# Editing a nanobody against methionine aminopeptidase

The target is methionine aminopeptidase: MPISIKTKQEIAILREGGKRLAEILRAVAAEVKAGVSTHALNDLAEKLITERGDTPSFLGYSPSGAKRPFPAALCVSVNDEVVHGIPNETEKFLKEGDIVTLDAGLIHQGLFTDSAITVGVGKINEKAQKLIDVTKKSLSVGIKAVRAGATTGDIGYAIEKFVKPFGYGIVRELAGHGVGYAVHEEPFVPNFGKRGEGVVLKAGMVLAIEPMLNEGGAVVKLASDGYTYRTRDGSRSAHFEHTVVVTENGSDILTAS

The starting nanobody, numbered sequentially rather than by an antibody scheme: QVQLQESGGGLVQAGGSLTLSCAVSGLTHSILAVGWFRQAPGKEREFVAAINWLAGTTYYTDSVKGRFTISRDNAKNTVFLQMNSLKPEDTAVYYCAAKPWNEYGDIDDPDAYAYWGQGTQVTVSS

Predicted starting complex, target first:
């Protein structure tokens, strides 16, 4: 499949959808506290998406290799859960000191955006706060590498170079991706790489950039629920994601309010 | 849209060595990993080794650690499996497979691999 270039009209739709998604994630994050069930966070996300006429893009989505459709609107990934934690199949309650990643996508007027944030539950320790801060900054660093004529390798290189002195494991088995017409499109955007390698970016490409950093080693393992990826060594993981559009001299973040 | 072609199989005596090659073509930037799996008569296909396409990280099943080495020639999009100290238990059809970025499953799970070669026979005589 050729990598798609979105039109000005499509980008305007994506920008409105991305703004809505950013607002929804902020509202869900405001409800994060000790004792809150992950099921309740999912219900809120689904309600906020649908009450404005949008559709949760993850609910019912069946990525290749999955044994069943994803059963929720929101991924809720706690502590050593890297991504795709299922919020609504078992009773799970957030505890003081946890870190939690909230990851959602929505469809607005037929077009998809994707975004994620990691927040602390109540008071968290300094190591957890640093992991969150560095992961968030690594996303900003990756986004700053985006422009027409750069490559996906330039994005990954910038992230990897920034992260290296902190010693965190950069997840290598999962990547950012194209988005807009579907939840996942080419190109894939690894969070590591070499300058000049990979796919050349063109203005109008829409990308989800999503560093995933572990306190320990980079290796992950799929849980028995068929969706949750965990750190193999049990260390905490943080994840931040924006949907951006490539411009001639940079990028615009679509999932901003 | 990814194609894989194995070569290098054959008959070898126990204690000997063999190198398998896997030529990878098509949309190679969509590949997360290339793996080797093997299937002996009457047994299920089992994981042998894998390499992350871009990162170069390698993975091995316990029974081959220290004896087998997986590597990639970036210039030719070819993955190699160097098999040393071969045992009769290594006798199997060896398959090369590719796991795309968007395919769910662990790197050692054959169901996580979307593209497969035709296989090459390795026979280790006692």
């Amino acid at each position: 499949m050729p990598i798609s270039i979105k039109t000005k009209q499509e980008i305007a739709i994506l920008r409105e959808g991305g703004k809505r998604l950013a607002e929804i994630l902020r509202a869900v994050a405001a409800e994060v506290k000790a004792g809150v069930s992950t099921h309740a966070l999912n219900d809120l996300a689904e309600k906020l998406i649908t009450e404005r006429g949008d559709t949760p893009s993850f609910l019912g989505y069946s990525p290749s290799g999955a044994k069943r459709p994803f059963p929720a609107a929101l991924c809720v990934s706690v502590n050593d859960e890297v991504v795709h934690g299922i919020p609504n199949e078992t009773e799970k309650f957030l505890k003081e000191g946890d870190i939690v990643t909230l990851d959602a996508g929505l469809i607005h007027q037929g077009l998809f955006t994707d975004s994620a944030i990691t927040v602390g539950v109540g008071k968290i320790n300094e190591k957890a706060q640093k992991l969150i801060d560095v992961t968030k900054k690594s996303l900003s660093v990756g986004i700053k590498a985006v422009r027409a004529g750069a490559t996906t390798g330039d994005i990954g290189y910038a992230i990897e170079k920034f992260v290296k002195p902190f010693g965190y494991g950069i997840v290598r088995e999962l990547a950012g991706h194209g988005v807009g017409y579907a939840v996942h499109e080419e190109p894939f955007v690894p969070n590591f790489g070499k300058r000049g390698e990979g796919v050349v970016l063109k203005a109008g490409m829409v990308l989800a950039i999503e560093p995933m950093l572990n306190e320990g080693g980079a290796v992950v393992k799929l849980a028995s629920d068929g969706y949750t990826y965990r750190t193999r060594d049990g260390s905490r993981s943080a994840h931040f994601e924006h949907t951006v559009v490539v411009t001639e001299n940079g990028s615009d973040i679509l999932t901003a309010s | 849209q990814v194609q894989l072609q194995e070569s290098g199989g054959g008959l070898v005596q126990a204690g000997g060595s063999l190198t398998l090659s896997c030529a990878v073509s098509g949309l190679t930037h969509s590949i997360l990993a290339v793996g080797w799996f093997r299937q002996a008569p009457g047994k299920e296909r089992e994981f042998v080794a894998a390499i992350n396409w871009l990162a170069g990280t390698t993975y091995y099943t316990d029974s081959v650690k220290g004896r087998f080495t997986i590597s990639r020639d970036n210039a030719k999009n070819t993955v190699f499996l160097q098999m040393n100290s071969l045992k009769p238990e290594d006798t199997a059809v060896y398959y090369c497979a590719a796991k795309p970025w968007n395919e769910y499953g662990d790197i050692d799970d054959p169901d996580a691999y979307a593209y497969w070669g035709q296989g090459t026979q390795v026979t280790v005589s006692s």

Every structure and binding outcome here is computed, and none has been measured.

## Ala55Leu

Ala55, in the binder's CDR2, rests against the target's Phe192. Is the Ala55Leu variant predicted to hold onto the target as well as the starting design?

No, it holds on less well, so the starting design remains the incumbent. Leucine keeps Phe192 and reaches target Arg172, but amid small gains elsewhere, binder Asp106 loses its salt bridge to target Lys221. The extra bulk may shift how the binder sits.

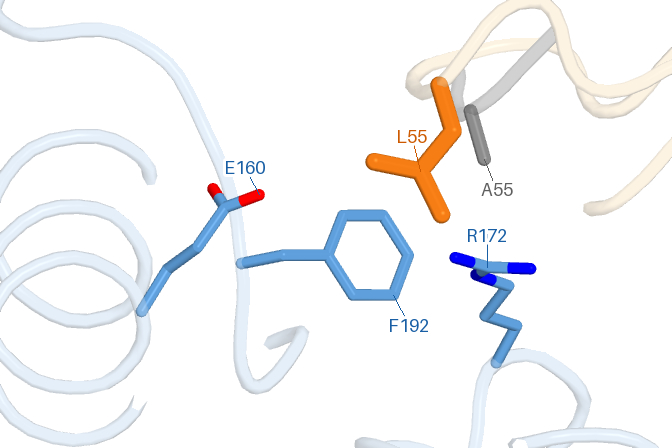
Ala55Leu near target Arg172 and Phe192, with the old side chain gray, the new one orange and target residues blue. Throughout, dashed lines are the polar contacts of just the one model drawn; the text goes by what most predictions agree on, which may be fewer bonds.

## Asp111Thr

Asp111, in CDR3, only grazes target Lys67. Would the Asp111Thr variant be expected to bind more weakly than the incumbent, or more strongly?

Probably neither; they are roughly equal, and aspartate stays. Threonine also just brushes Lys67, suggesting that this peripheral position contributes little.

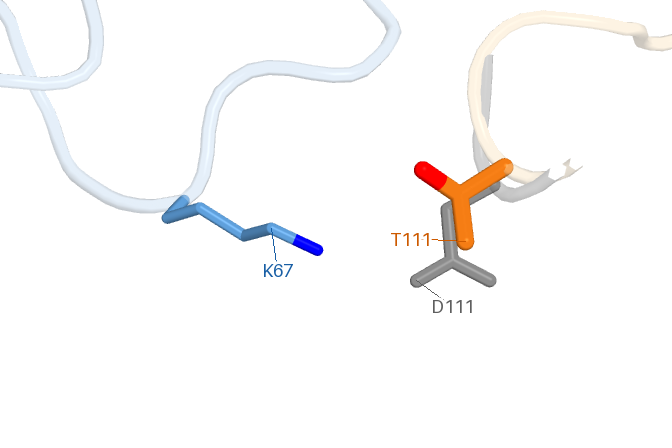
Asp111Thr beside target Lys67.

## Asp106Asn

Asp106, in CDR3, forms a salt bridge with target Lys221 and a hydrogen bond to the backbone of target Leu222. Does Asp106Asn improve predicted binding?

Yes, and the variant becomes the incumbent. Asparagine gives up the salt bridge but keeps the hydrogen bond and lies against both residues. Burying a charge means stripping away water, which may cost more here than the salt bridge repays.

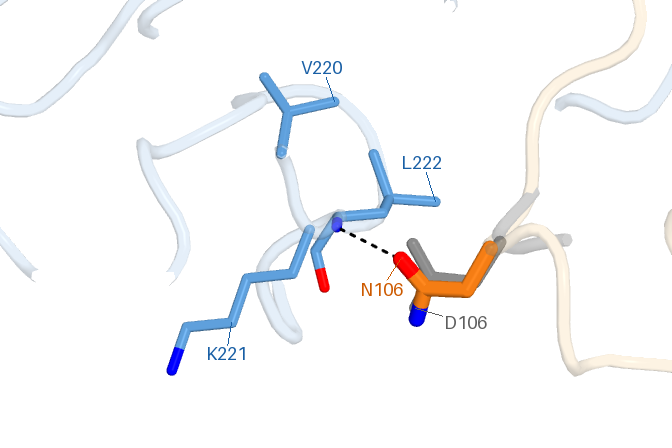
Asp106Asn with target Val220, Lys221 and Leu222.

## Tyr104Gln

Tyr104, in CDR3, nestles among target Pro63, Gly65, His84, Leu222, Tyr227 and Tyr229, hydrogen-bonding to His84 and, backbone to backbone, to Ser64. Is the Tyr104Gln variant a stronger predicted binder than the incumbent?

No, it is equivalent, and tyrosine stays. Glutamine keeps the Ser64 bond, touches target Gly65 and Ala66, and hydrogen-bonds to the backbone of target Gly226. These contacts may offset the loss of the ring.

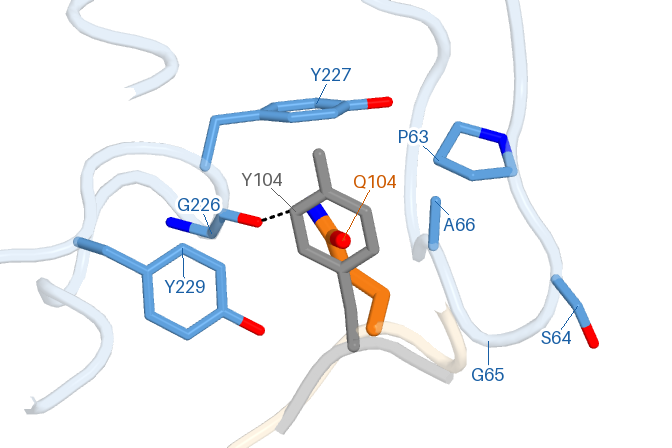
Tyr104Gln among target Ser64, Gly65, Ala66, Gly226 and Tyr227.

## Asn102Gly

Asn102, in CDR3, leans on target Phe188. Does the Asn102Gly variant bind more tightly than the incumbent in the model?

Yes, it binds more tightly, and the edit is carried forward. Glycine hardly reaches target Ser64 and Phe188, so contacts do not explain the gain. Perhaps its flexible backbone lets the loop settle with less strain.

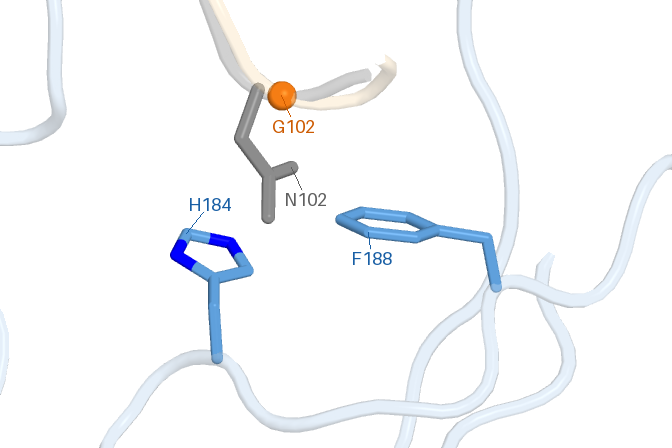
Asn102Gly near target His184 and Phe188.

## Gly105Ile

Gly105, in CDR3, hydrogen-bonds through its backbone to target Tyr229. Is the Gly105Ile variant expected to hold onto the target as well as before?

No, it holds on far less well, and glycine stays. The variant cannot be placed reliably on the target, so its contacts are unknown. A branched side chain may lack room here, or prevent a bend that glycine allows.

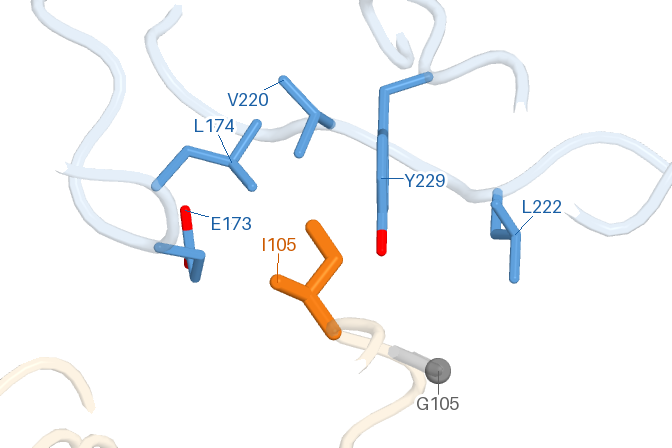
Gly105Ile amid target Glu173, Leu174, Val220, Leu222 and Tyr229.

## Asn106Glu

The binder's Asn106 now touches target Leu222 and hydrogen-bonds to its backbone. Would predicted binding be weaker with Asn106Glu, or stronger?

Weaker, most likely, so asparagine remains. Glutamate keeps those contacts and touches target Lys221, while binder Tyr104 gains contacts of its own. Both acidic residues have now fared worse than asparagine, which points to negative charge as the liability.

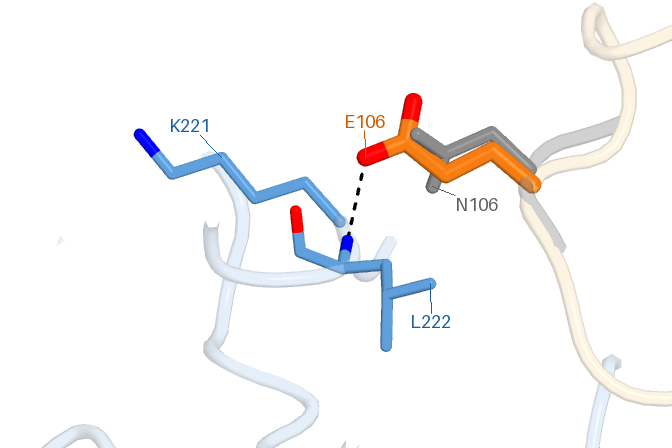
Asn106Glu beside target Lys221 and Leu222.

## Leu32Ile

Leu32, in CDR1, sits against target Glu173. Does Leu32Ile improve computed binding?

No, it makes binding worse, and the edit is dropped. Isoleucine still meets Glu173, and binder Asp111 even gains a salt bridge to target Lys67. The contacts leave the loss unexplained, though branching nearer the backbone may fit less comfortably.

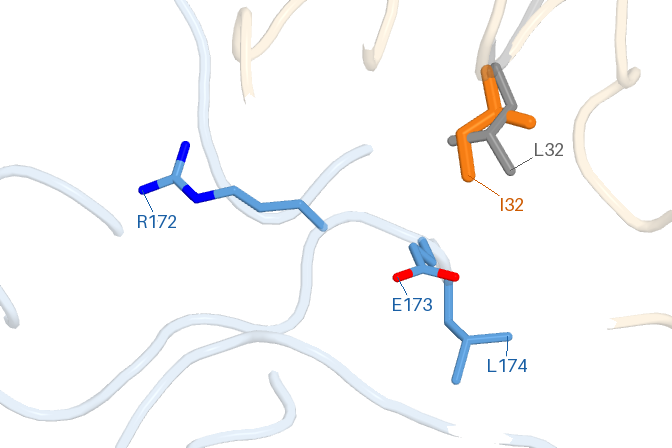
Leu32Ile with target Arg172, Glu173 and Leu174.

## Leu32Phe

This round replaces the same leucine, against target Glu173, with an aromatic residue. Is the Leu32Phe variant predicted to be a stronger binder than the incumbent?

No, it is much weaker, and leucine stays. The ring touches target Arg172 and Glu173, but hydrogen bonds vanish between binder Asn52 and the Arg172 backbone, and between binder Tyr59 and Glu173. It probably crowds CDR2 away from this stretch of the target.

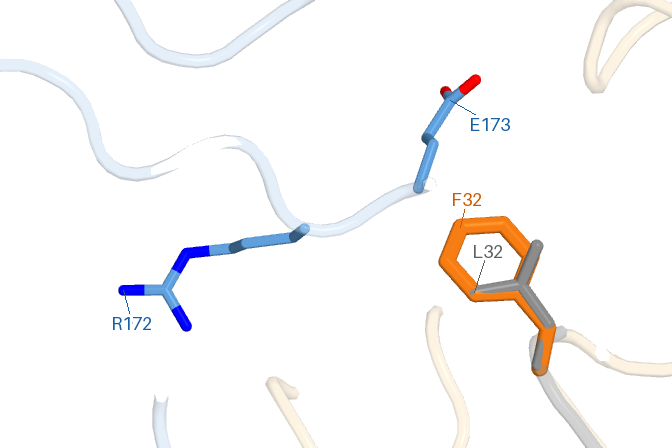
Leu32Phe beside target Arg172 and Glu173.

## Thr57Asp

Thr57, in CDR2, makes only glancing contact with target Arg172. Is the Thr57Asp variant modelled to bind more tightly than the incumbent?

Yes, it binds more tightly and becomes the incumbent. Aspartate forms a salt bridge with Arg172. Elsewhere, binder Glu103 gains a hydrogen bond to the backbone of target Gly65, while binder Asn52 loses its bond to the Arg172 backbone. The new charge pair is the likeliest source of the improvement.

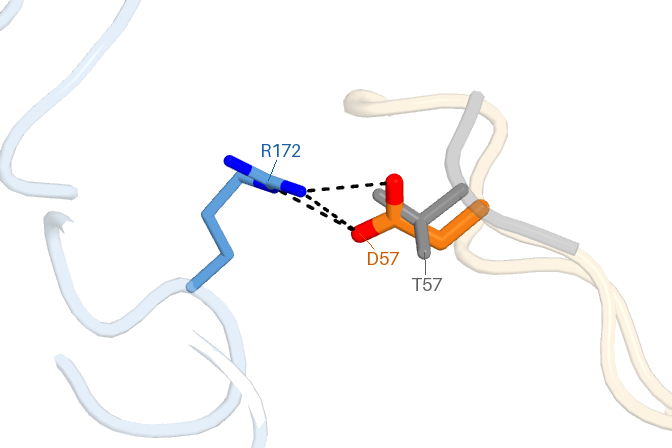
Thr57Asp beside target Arg172.

## Tyr104Gln, revisited

The binder now carries Gly102 and Asp57, and Tyr104 retains its earlier contacts, including hydrogen bonds to target Ser64 and His84. In this setting, is the Tyr104Gln variant predicted to hold on as well as the incumbent?

Yes, just as well, though the edit is not kept. Glutamine again bonds to the backbones of target Ser64 and Gly226, and lies against Gly65, Ala66 and Tyr227. This site seems to accept either an aromatic ring or a polar amide.

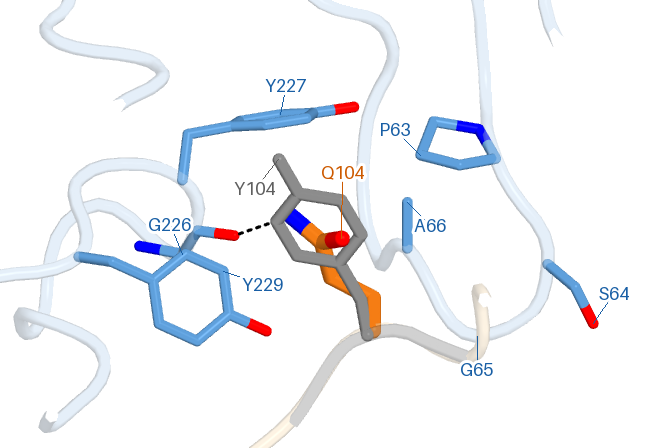
Tyr104Gln with target Ser64, Gly65, Ala66, Gly226 and Tyr227.

## Asn106Leu

In the incumbent, Asn106 hydrogen-bonds to the backbone of target Leu222. Would the Asn106Leu variant be expected to bind more weakly, or more strongly?

Probably neither; it comes out about level, and asparagine stays. Leucine trades the bond for packing against target Val220, Lys221, Leu222 and Tyr229, and binder Ile107 engages target Glu173. That such different neutral residues do equally well supports the idea that shedding the charge is what matters.

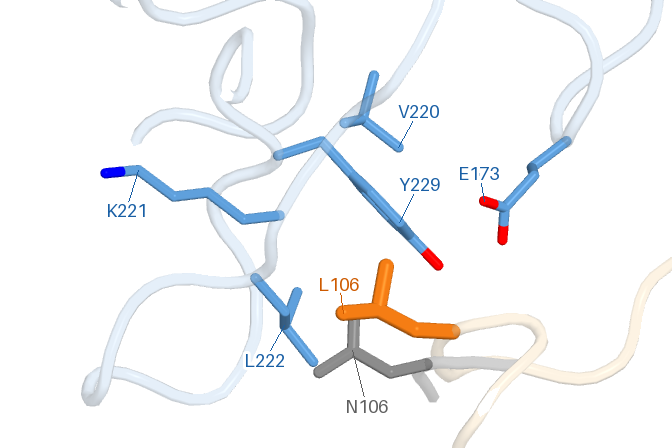
Asn106Leu among target Glu173, Val220, Lys221, Leu222 and Tyr229.

## His29Tyr

His29, in CDR1, contacts target Glu186 and Val199 in the starting design but has no consistent partner in the incumbent. Does His29Tyr improve predicted binding?

No, it is roughly neutral, and histidine remains. Tyrosine reaches target Gly198, a contact apparently too slight to matter.

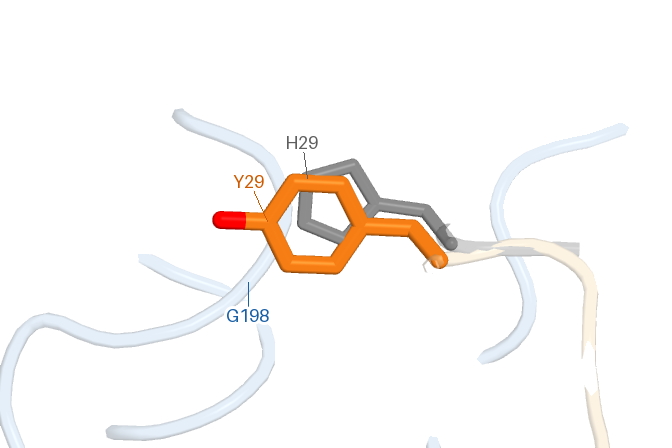
His29Tyr near target Gly198.

## Gly105Leu

The backbone of binder Gly105 still hydrogen-bonds to target Tyr229. Is the Gly105Leu variant a stronger binder than the incumbent in the model?

No, it is far weaker, and glycine is retained. Leucine touches target Gly65 but loses the Tyr229 bond, and binder Tyr104 parts from target Leu222. With isoleucine also faring badly, the likely problem is added bulk or lost backbone freedom, wherever the side chain branches.

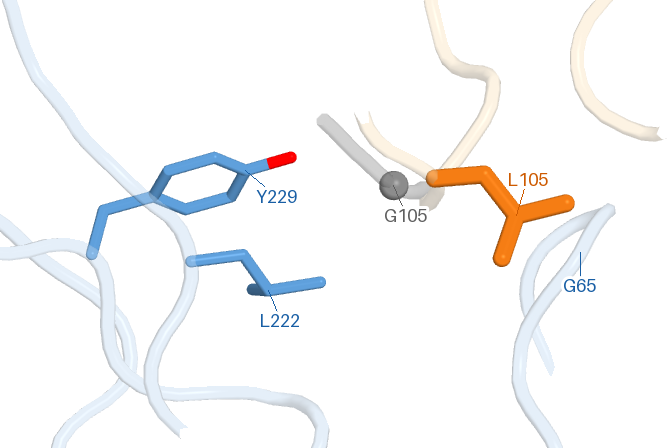
Gly105Leu with target Gly65, Leu222 and Tyr229.

## Thr57Asp/Asn102Gly/Asp106Asn

The best design overall carries Thr57Asp/Asn102Gly/Asp106Asn. It is predicted to bind far better than the starting nanobody, with a confidently modelled interface.

Its sequence is: QVQLQESGGGLVQAGGSLTLSCAVSGLTHSILAVGWFRQAPGKEREFVAAINWLAGDTYYTDSVKGRFTISRDNAKNTVFLQMNSLKPEDTAVYYCAAKPWGEYGNIDDPDAYAYWGQGTQVTVSS

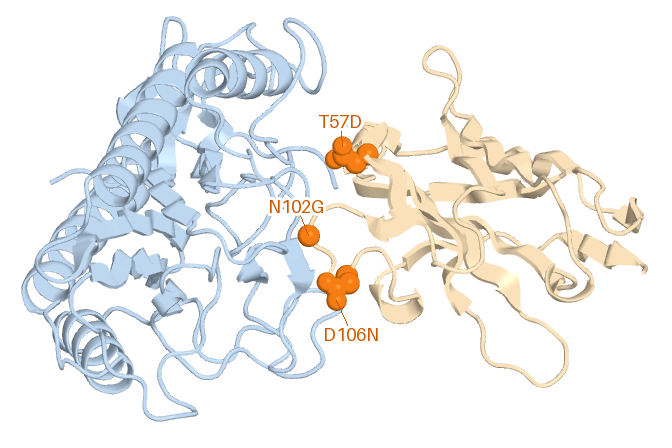
The final complex, with the target pale blue, the binder pale orange and the side chains changed by Thr57Asp/Asn102Gly/Asp106Asn as orange spheres.

So what does this target want from a binder? The predictions favor an interface carried by CDR3. Trp101, never edited, lies against target Leu174, Ala175, Phe188 and Pro190, while Glu103 and Tyr104 grip the target loop around Ser64. Glutamine serves about as well at 104. Glycine is preferred at 102 and especially 105, and a neutral residue, asparagine or leucine, at 106.

Outside CDR3, they favor leucine at 32 against target Glu173, a small alanine at 55 against target Phe192, and aspartate at 57 to pair with target Arg172. They disfavor bulk at binder positions 55 and 105, isoleucine or phenylalanine at 32, and negative charge at 106, even with a target lysine close by.